The target was a MafI family immunity protein.

Target sequence: MITELLEESPLTRGEVIGDVRHLMRVGEEELAFDAMCSWIYEDSHSITSAYYERLVVAAEEMDTPESVQKLVNSSKTDNPAPGR

Starting binder sequence: SRELERLAQEAIEAVLAALKEKGGPPTEPAAQFVARLIKRLYELLKLNKEVSAELAGGEGENRAEVEETLEKVTALIEIAIRQLRRMAEKILQ

Co-folded model of the target and the binder:
Amino acid sequence: MITELLEESPLTRGEVIGDVRHLMRVGEEELAFDAMCSWIYEDSHSITSAYYERLVVAAEEMDTPESVQKLVNSSKTDNPAPGR
Amino acid sequence: SRELERLAQEAIEAVLAALKEKGGPPTEPAAQFVARLIKRLYELLKLNKEVSAELAGGEGENRAEVEETLEKVTALIEIAIRQLRRMAEKILQ
Repeated sequence: MITELLEESPLTRGEVIGDVRHLMRVGEEELAFDAMCSWIYEDSHSITSAYYERLVVAAEEMDTPESVQKLVNSSKTDNPAPGR
Repeated sequence: SRELERLAQEAIEAVLAALKEKGGPPTEPAAQFVARLIKRLYELLKLNKEVSAELAGGEGENRAEVEETLEKVTALIEIAIRQLRRMAEKILQ
């Protein structure tokens, strides 16, 4: 689950991507997820609403909603007028 | 080890100095991530000491598992240190 989210992520820094993968390999999925979300935010990447919703589901499964909280605006700028 | 503890403390100091110099409001998301990462790093350093003591004192049937755990914890500490330093660099850009 987190591996797929990383592969589809907008992250561009190879060293960050490598560290997130390493954290997942050693069983630190929560820290890996937190790092991934934080770098998406810090590098000002945009994400789709669908991708954001997948991040929310993952955060709920890991009981770490704080990791995605900062990304709510990243998805809004990507699709400011969802279909009504 | 003591070297990992020293490197960890240096990384913590570097990122906190970066936040002080360039930081925005106290609830800035960078500061929030850094705080969580520092907390995890201290937990990992404590675990590193505990596992090291278990390895040094034991010949128990779980020695291979303890050694594997020590390797994983050490790698995690090194990753945390790198992440703190990268965040310090990002904050100062």

Every structure and outcome here reflects a computer model's view of the interface, not a measurement at the bench.

The first candidate, p.Phe33Ser/p.Leu76Lys/p.Gln93Glu, was predicted to bind far less strongly than the starting binder, which served as the baseline. Binder Phe33 had rested against target Asp34, Ala35 and Ser38, and Leu76 against target Val26 and Glu28, while the terminal Gln93 only grazed target Arg13. The variant could not be placed reliably on the target. Losing an aromatic ring or adding a charge at a packing site could each have hurt, but no single mutation could be blamed.

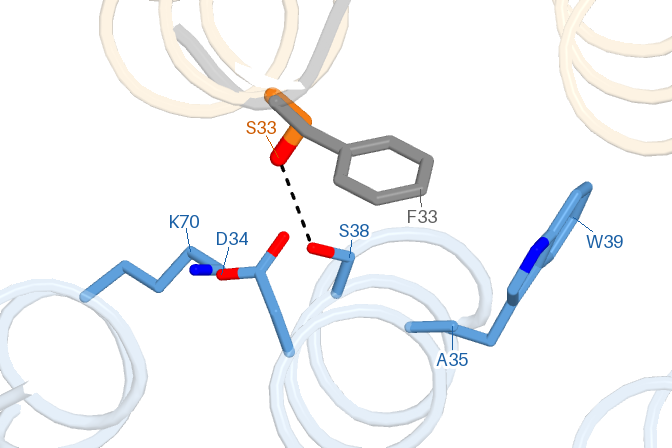
Binder p.Phe33Ser, with the old side chain in gray, the new one in orange and target residues including Asp34, Ala35 and Ser38 in blue. In every panel, a dashed line is a polar contact in that particular model; the text goes by what most predictions agree on, which may be fewer bonds.

Introduced into the starting binder, p.Lys90Glu was a large setback for predicted binding. From helix 3, the lysine had lain against target Trp39 and Glu42 and formed a salt bridge with Asp43, despite the nearby positive charge of Arg13. Glutamate paired with Arg13 and kept Trp39, but lost Glu42 and faced the like charge of Asp43. The acidic neighbours apparently mattered more than the basic one.

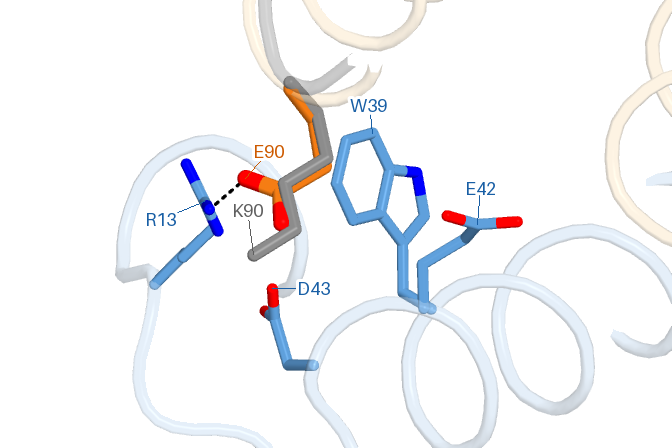
Binder p.Lys90Glu beside target Arg13, Trp39, Glu42 and Asp43.

Modelled binding by the p.Phe33Val candidate trailed far behind the baseline. With the helix 2 ring gone from target Asp34, Ala35 and Ser38, no dependable binding arrangement emerged. Valine is hydrophobic too, but it is short and less comfortable in a helix, so this site probably needed the reach and broad face of phenylalanine.

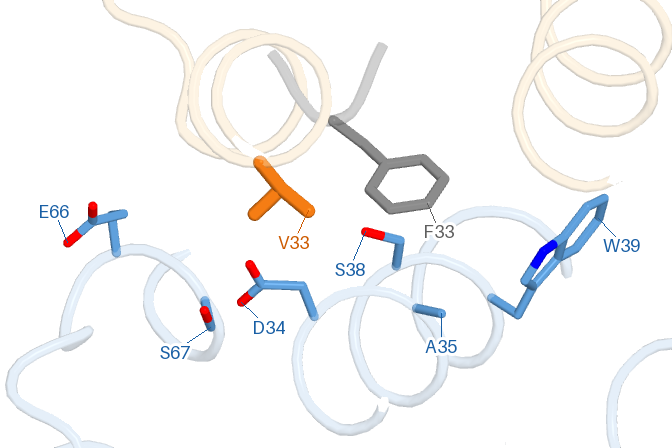
Binder p.Phe33Val with target Asp34, Ala35, Ser38 and Trp39.

The p.Arg82Ala candidate was expected to bind less strongly than the baseline. The arginine, on binder helix 3, had formed a salt bridge with target Asp19, whereas alanine made no lasting contact. The lost charge pair was the simplest explanation.

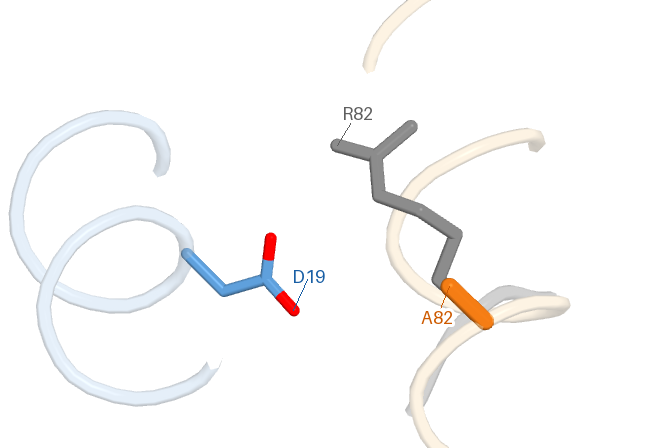
Binder p.Arg82Ala opposite target Asp19.

On the same helix, p.Met87Ile was a setback for computed binding. Methionine had touched both Trp39 and Glu42 of the target, and isoleucine reached only Trp39. A long, flexible chain seemed to span this surface better than a shorter, branched one.

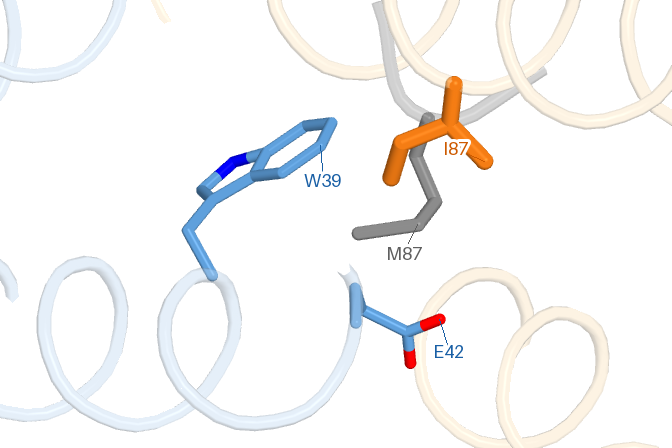
Binder p.Met87Ile near target Trp39 and Glu42.

Predicted binding by the p.Arg86Leu candidate surpassed that of the starting binder, making it the new baseline. Leucine kept this helix 3 position's contacts with target Glu15 and Trp39 but gave up a salt bridge to Asp19. Elsewhere, binder Arg82 settled against Asp19, and binder Leu37 lost touch with target Leu31. A compact hydrophobic side chain plausibly suited the tryptophan ring, while Arg82 still supplied a counter-charge for Asp19.

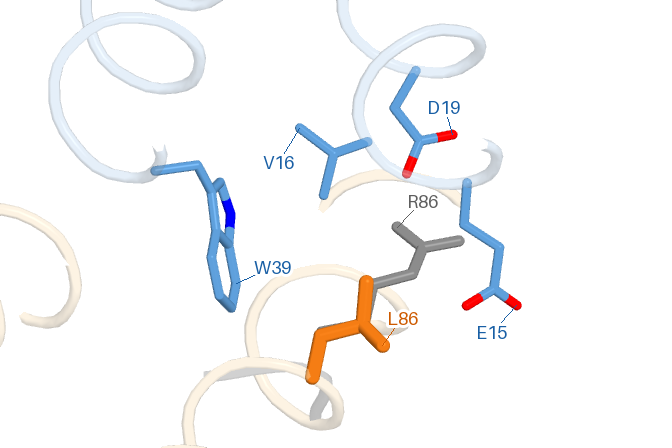
Binder p.Arg86Leu among target Glu15, Val16, Asp19 and Trp39.

Built on the Leu86 baseline, p.Arg36Asn/p.Arg40Gly/p.Gln83Leu was predicted to bind much less strongly. On binder helix 2, Arg36 and Arg40 had formed salt bridges with target Asp34 and Glu28 respectively, and neither replacement held a contact. On helix 3, Gln83 had hydrogen-bonded to target Asp19 and Trp39, whereas leucine only brushed those two, Val16 and Ala35. Glycine may also have loosened its helix, although the separate costs could not be untangled.

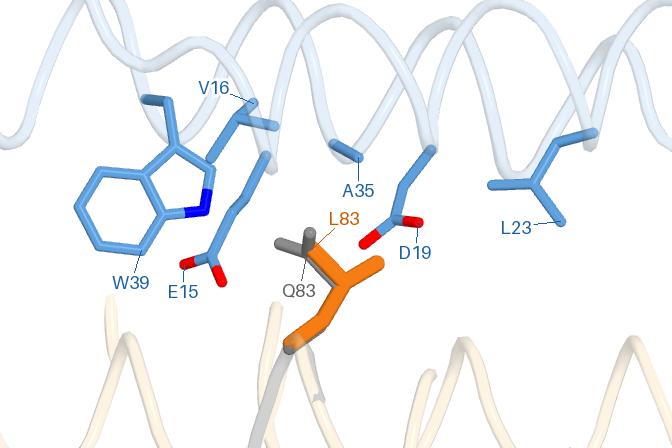
Binder p.Gln83Leu with target Val16, Asp19, Ala35 and Trp39.

Introduced into the baseline, p.Met87Leu set modelled binding back. Leucine only skimmed target Trp39 and no longer met Glu42. Binder Lys90 also lost its contact with Trp39, although binder Lys72 gained one with target Val26. As with isoleucine, a branched hydrophobic residue appeared unable to match methionine's reach.

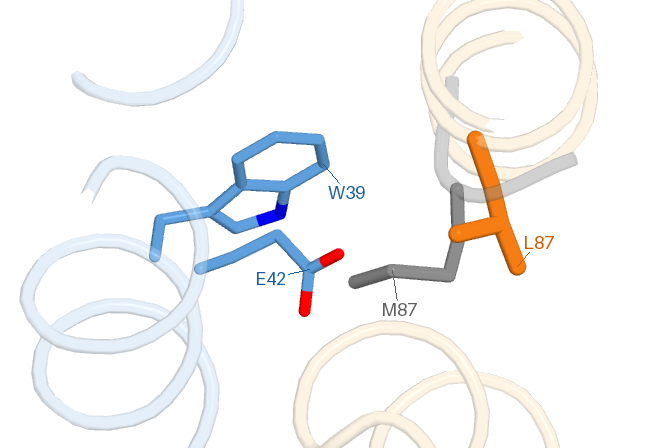
Binder p.Met87Leu beside target Trp39 and Glu42.

Computed binding by the p.Ile79Arg candidate fell far short of the baseline. On binder helix 3, isoleucine had nestled against target Asp19, His22 and Leu23. Arginine added a salt bridge to Asp19 and a hydrogen bond to His22, but it left Leu23 and brought its charge near target Arg25. The new polar contacts apparently could not replace a close hydrophobic fit.

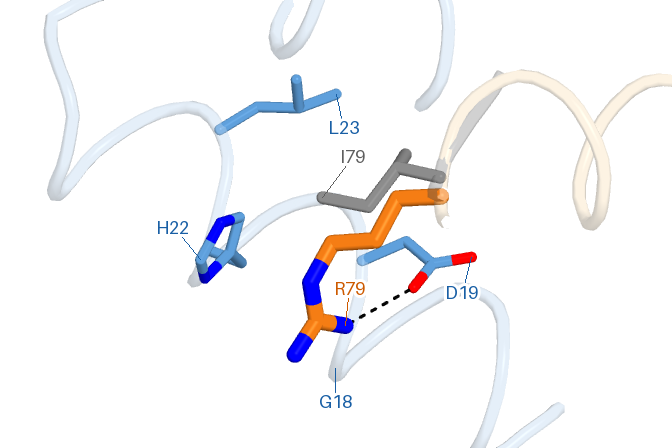
Binder p.Ile79Arg facing target Asp19, His22 and Leu23.

The p.Thr27Arg candidate was expected to bind more weakly than the baseline. Neither residue at this binder loop position made a persistent target contact, but the interface shifted elsewhere. Binder Pro29 gained packing and a backbone hydrogen bond with target Ser38, and binder Ala30 met target Trp39. Meanwhile, binder Phe33 lost Ser38, and binder Leu76 lost target Val26 and Glu28. The effect looked indirect, and the contacts did not reveal its cause.

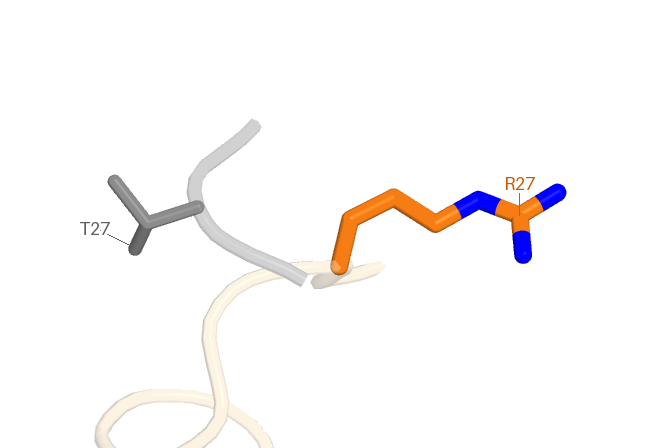
Binder p.Thr27Arg, with the old binder overlaid on the new pose and no target residue close enough to draw.

Placed in the baseline, p.Ile79Tyr was a major setback for predicted binding. Tyrosine stayed against target Asp19 and His22 and hydrogen-bonded to the histidine, but lost Leu23. The backbone hydrogen bond between binder Ala30 and target Glu42 also disappeared, suggesting that the bulky ring disturbed how the binder sat.

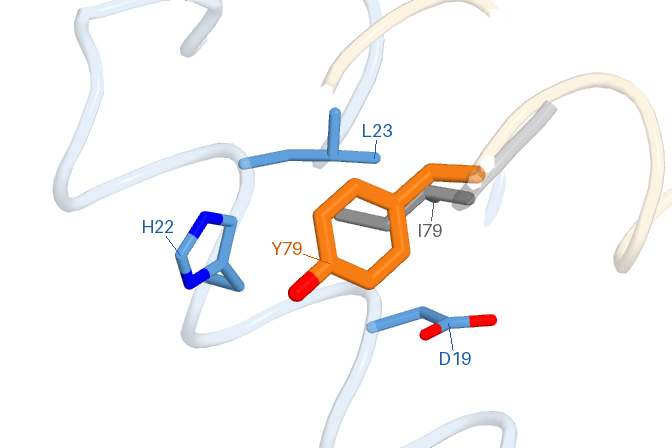
Binder p.Ile79Tyr with target Asp19, His22 and Leu23.

Modelled binding by the p.Ile79Asn candidate lagged far behind the baseline. Asparagine touched target Asp19 and Leu23 and hydrogen-bonded to the Asp19 backbone, but lost His22. Keeping Leu23 was therefore not sufficient, and the site seemed to prefer a nonpolar side chain that met all three residues.

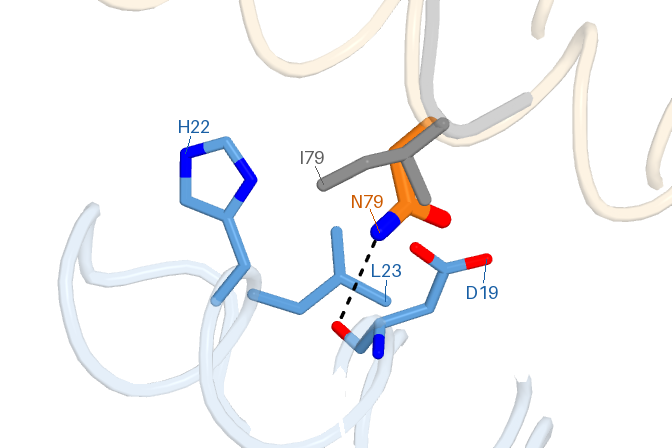
Binder p.Ile79Asn near target Asp19, His22 and Leu23.

The p.Ile79Lys candidate was computed to bind far less strongly than the baseline. Its position on the target was too uncertain for new contacts to be read. The result was nonetheless consistent with a flexible, charged chain being a poor substitute for isoleucine against target Asp19, His22 and Leu23.

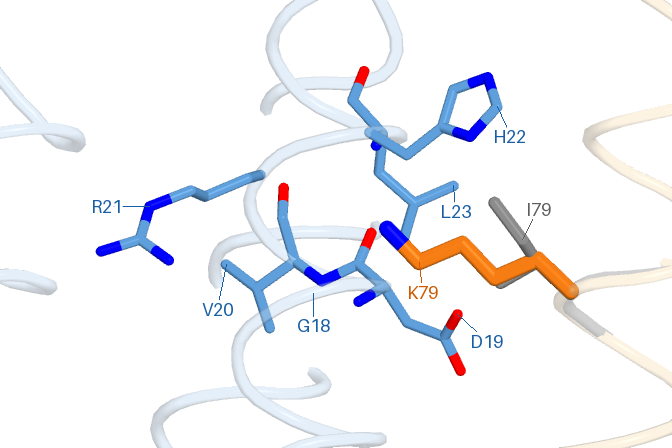
Binder p.Ile79Lys overlaid on the earlier design's pose, with target residues including Asp19, His22 and Leu23.

Introduced one helical turn along, p.Arg82Tyr was a large setback for expected binding. In the baseline, this arginine lay against target Glu15 and Asp19 and formed a salt bridge with the latter. Tyrosine retained only the Glu15 contact. Together with the alanine candidate, this suggested that the acidic patch called for a positive charge, which bulk alone could not replace.

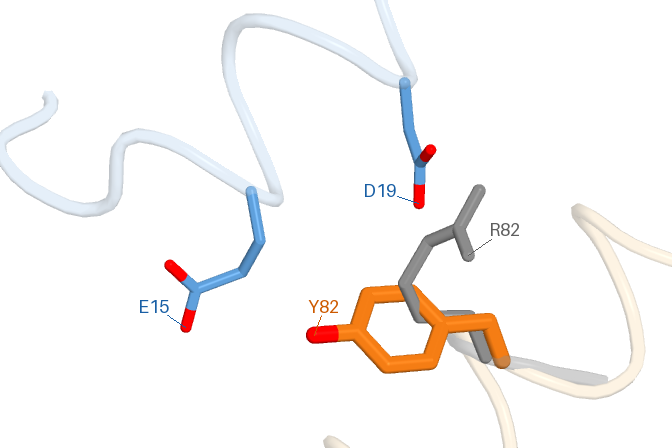
Binder p.Arg82Tyr opposite target Glu15 and Asp19.

Predicted binding by the p.Arg40Ile candidate exceeded that of the baseline. This helix 2 position exchanged its salt bridge with target Glu28 for contact with target Leu31. Exposed salt bridges compete with water, so covering a hydrophobic side chain may have been the better trade. The baseline now carried both Ile40 and Leu86.

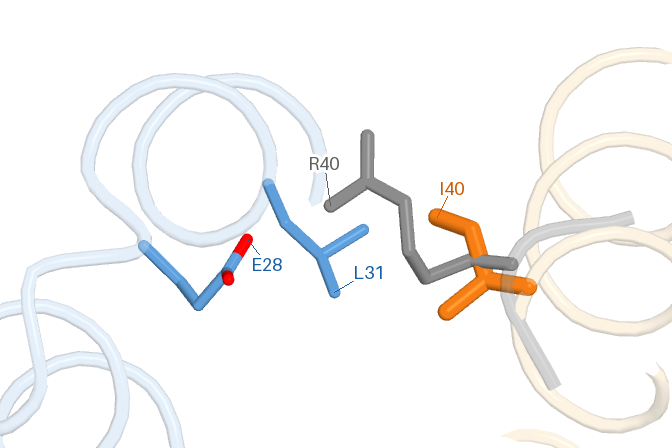
Binder p.Arg40Ile beside target Glu28 and Leu31.

The p.Ile40Arg/p.Glu59Ala/p.Leu76Ala candidate was predicted to bind more strongly than that baseline and replaced it. The restored Arg40 left target Leu31 and regained its salt bridge with Glu28, while binder Leu37 took up the Leu31 contact. Binder loop position 59 had no stable target contact before or after. On helix 3, Leu76 had leaned on target Glu28, whereas alanine only grazed Leu23, Val26 and Glu28. Binder Arg36 also shifted its packing from target Asp34 to Glu66, near the like charge of target Lys70, while keeping its Asp34 salt bridge.

Reverting position 40 alone would have recreated the earlier, lower-ranked baseline, so the gain presumably involved one or both alanines. A smaller residue at position 76 may have let the helices settle better, but neither alanine was tested alone.

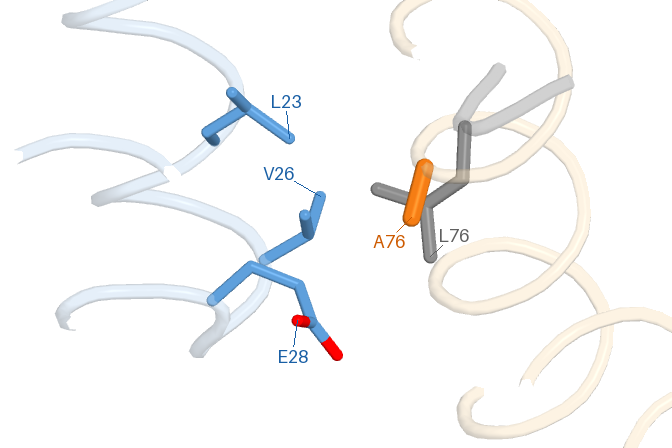
Binder p.Leu76Ala with target Leu23, Val26 and Glu28.

Introduced into this new baseline, p.Pro29Ile/p.Arg36Trp/p.Ile79Arg was a severe setback for modelled binding. Binder Pro29 had rested on target Tyr41 and Lys70, Arg36 had paired with target Asp34, and Ile79 had covered target Asp19, His22 and Leu23. No trustworthy placement emerged for the variant. Arginine at position 79 had already been very costly alone, so this candidate said little about the other two mutations.

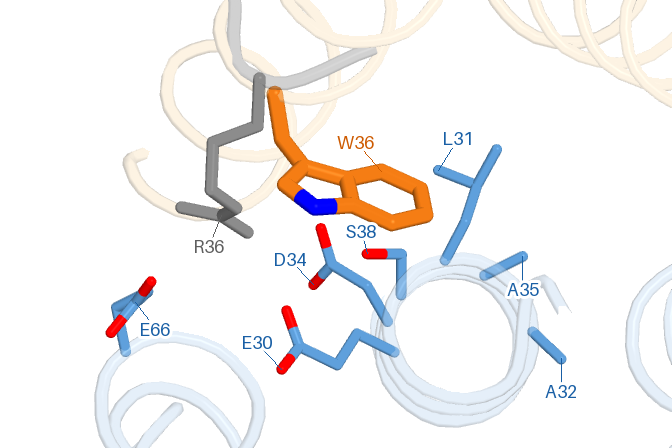
Binder p.Arg36Trp overlaid on the earlier design's pose, with target residues including Leu31, Asp34 and Glu66.

Computed binding by the p.Ala76Ser candidate resembled that of the baseline, which kept its alanine. Serine made the same glancing contacts with target Leu23, Val26 and Glu28. With so little of the side chain engaged, an added hydroxyl apparently made little difference.

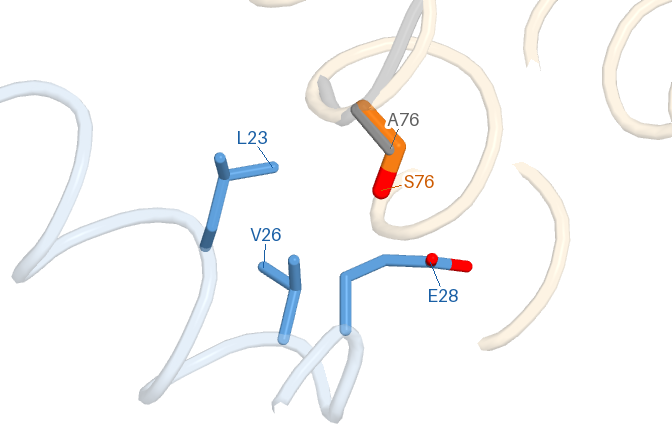
Binder p.Ala76Ser near target Leu23, Val26 and Glu28.

The best design overall was the starting binder with p.Glu59Ala/p.Leu76Ala/p.Arg86Leu. Its predicted binding was far better than that of the start, and its interface was modelled with confidence.

Final binder sequence: SRELERLAQEAIEAVLAALKEKGGPPTEPAAQFVARLIKRLYELLKLNKEVSAELAGGAGENRAEVEETLEKVTAAIEIAIRQLRLMAEKILQ

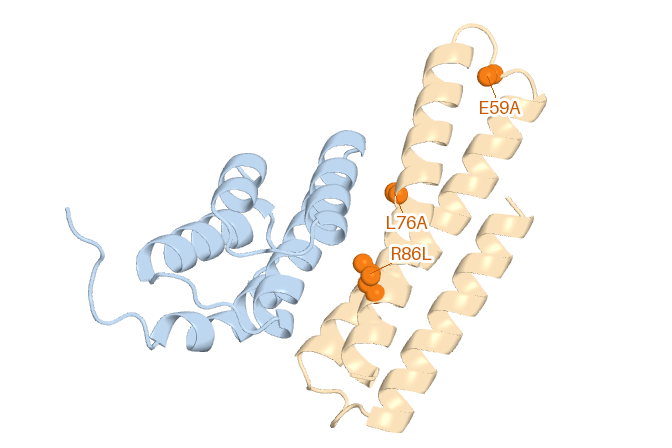
The whole final complex, with the target in pale blue, the binder in pale orange and side chains that differ from the start as orange spheres.

Against this target, the predictions favored well-fitted hydrophobic side chains on binder helices 2 and 3. These were an aromatic Phe33 over target Asp34, Ala35 and Ser38, a compact Ile79 against target Asp19, His22 and Leu23, and Leu86 with an unbranched Met87 on target Trp39. Around them, the predictions favored positive charges facing the target's acids, particularly binder Arg82 at Glu15 and Asp19, and binder Lys90 at Asp43.

The best design also kept binder Pro29 against target Tyr41 and Lys70, Arg36 paired with target Asp34, and Gln83 hydrogen-bonded to target Asp19 and Trp39, though none was tested alone. Binder position 40 could use either arginine toward target Glu28 or isoleucine toward target Leu31, and position 76 did about equally well with alanine or serine. The changes to avoid, by these predictions, were a small residue at 33, a charged, polar or bulky one at 79, loss of the positive charge at 82, branching at 87 and an acid at 90, even where the replacement offered a new hydrogen bond or salt bridge.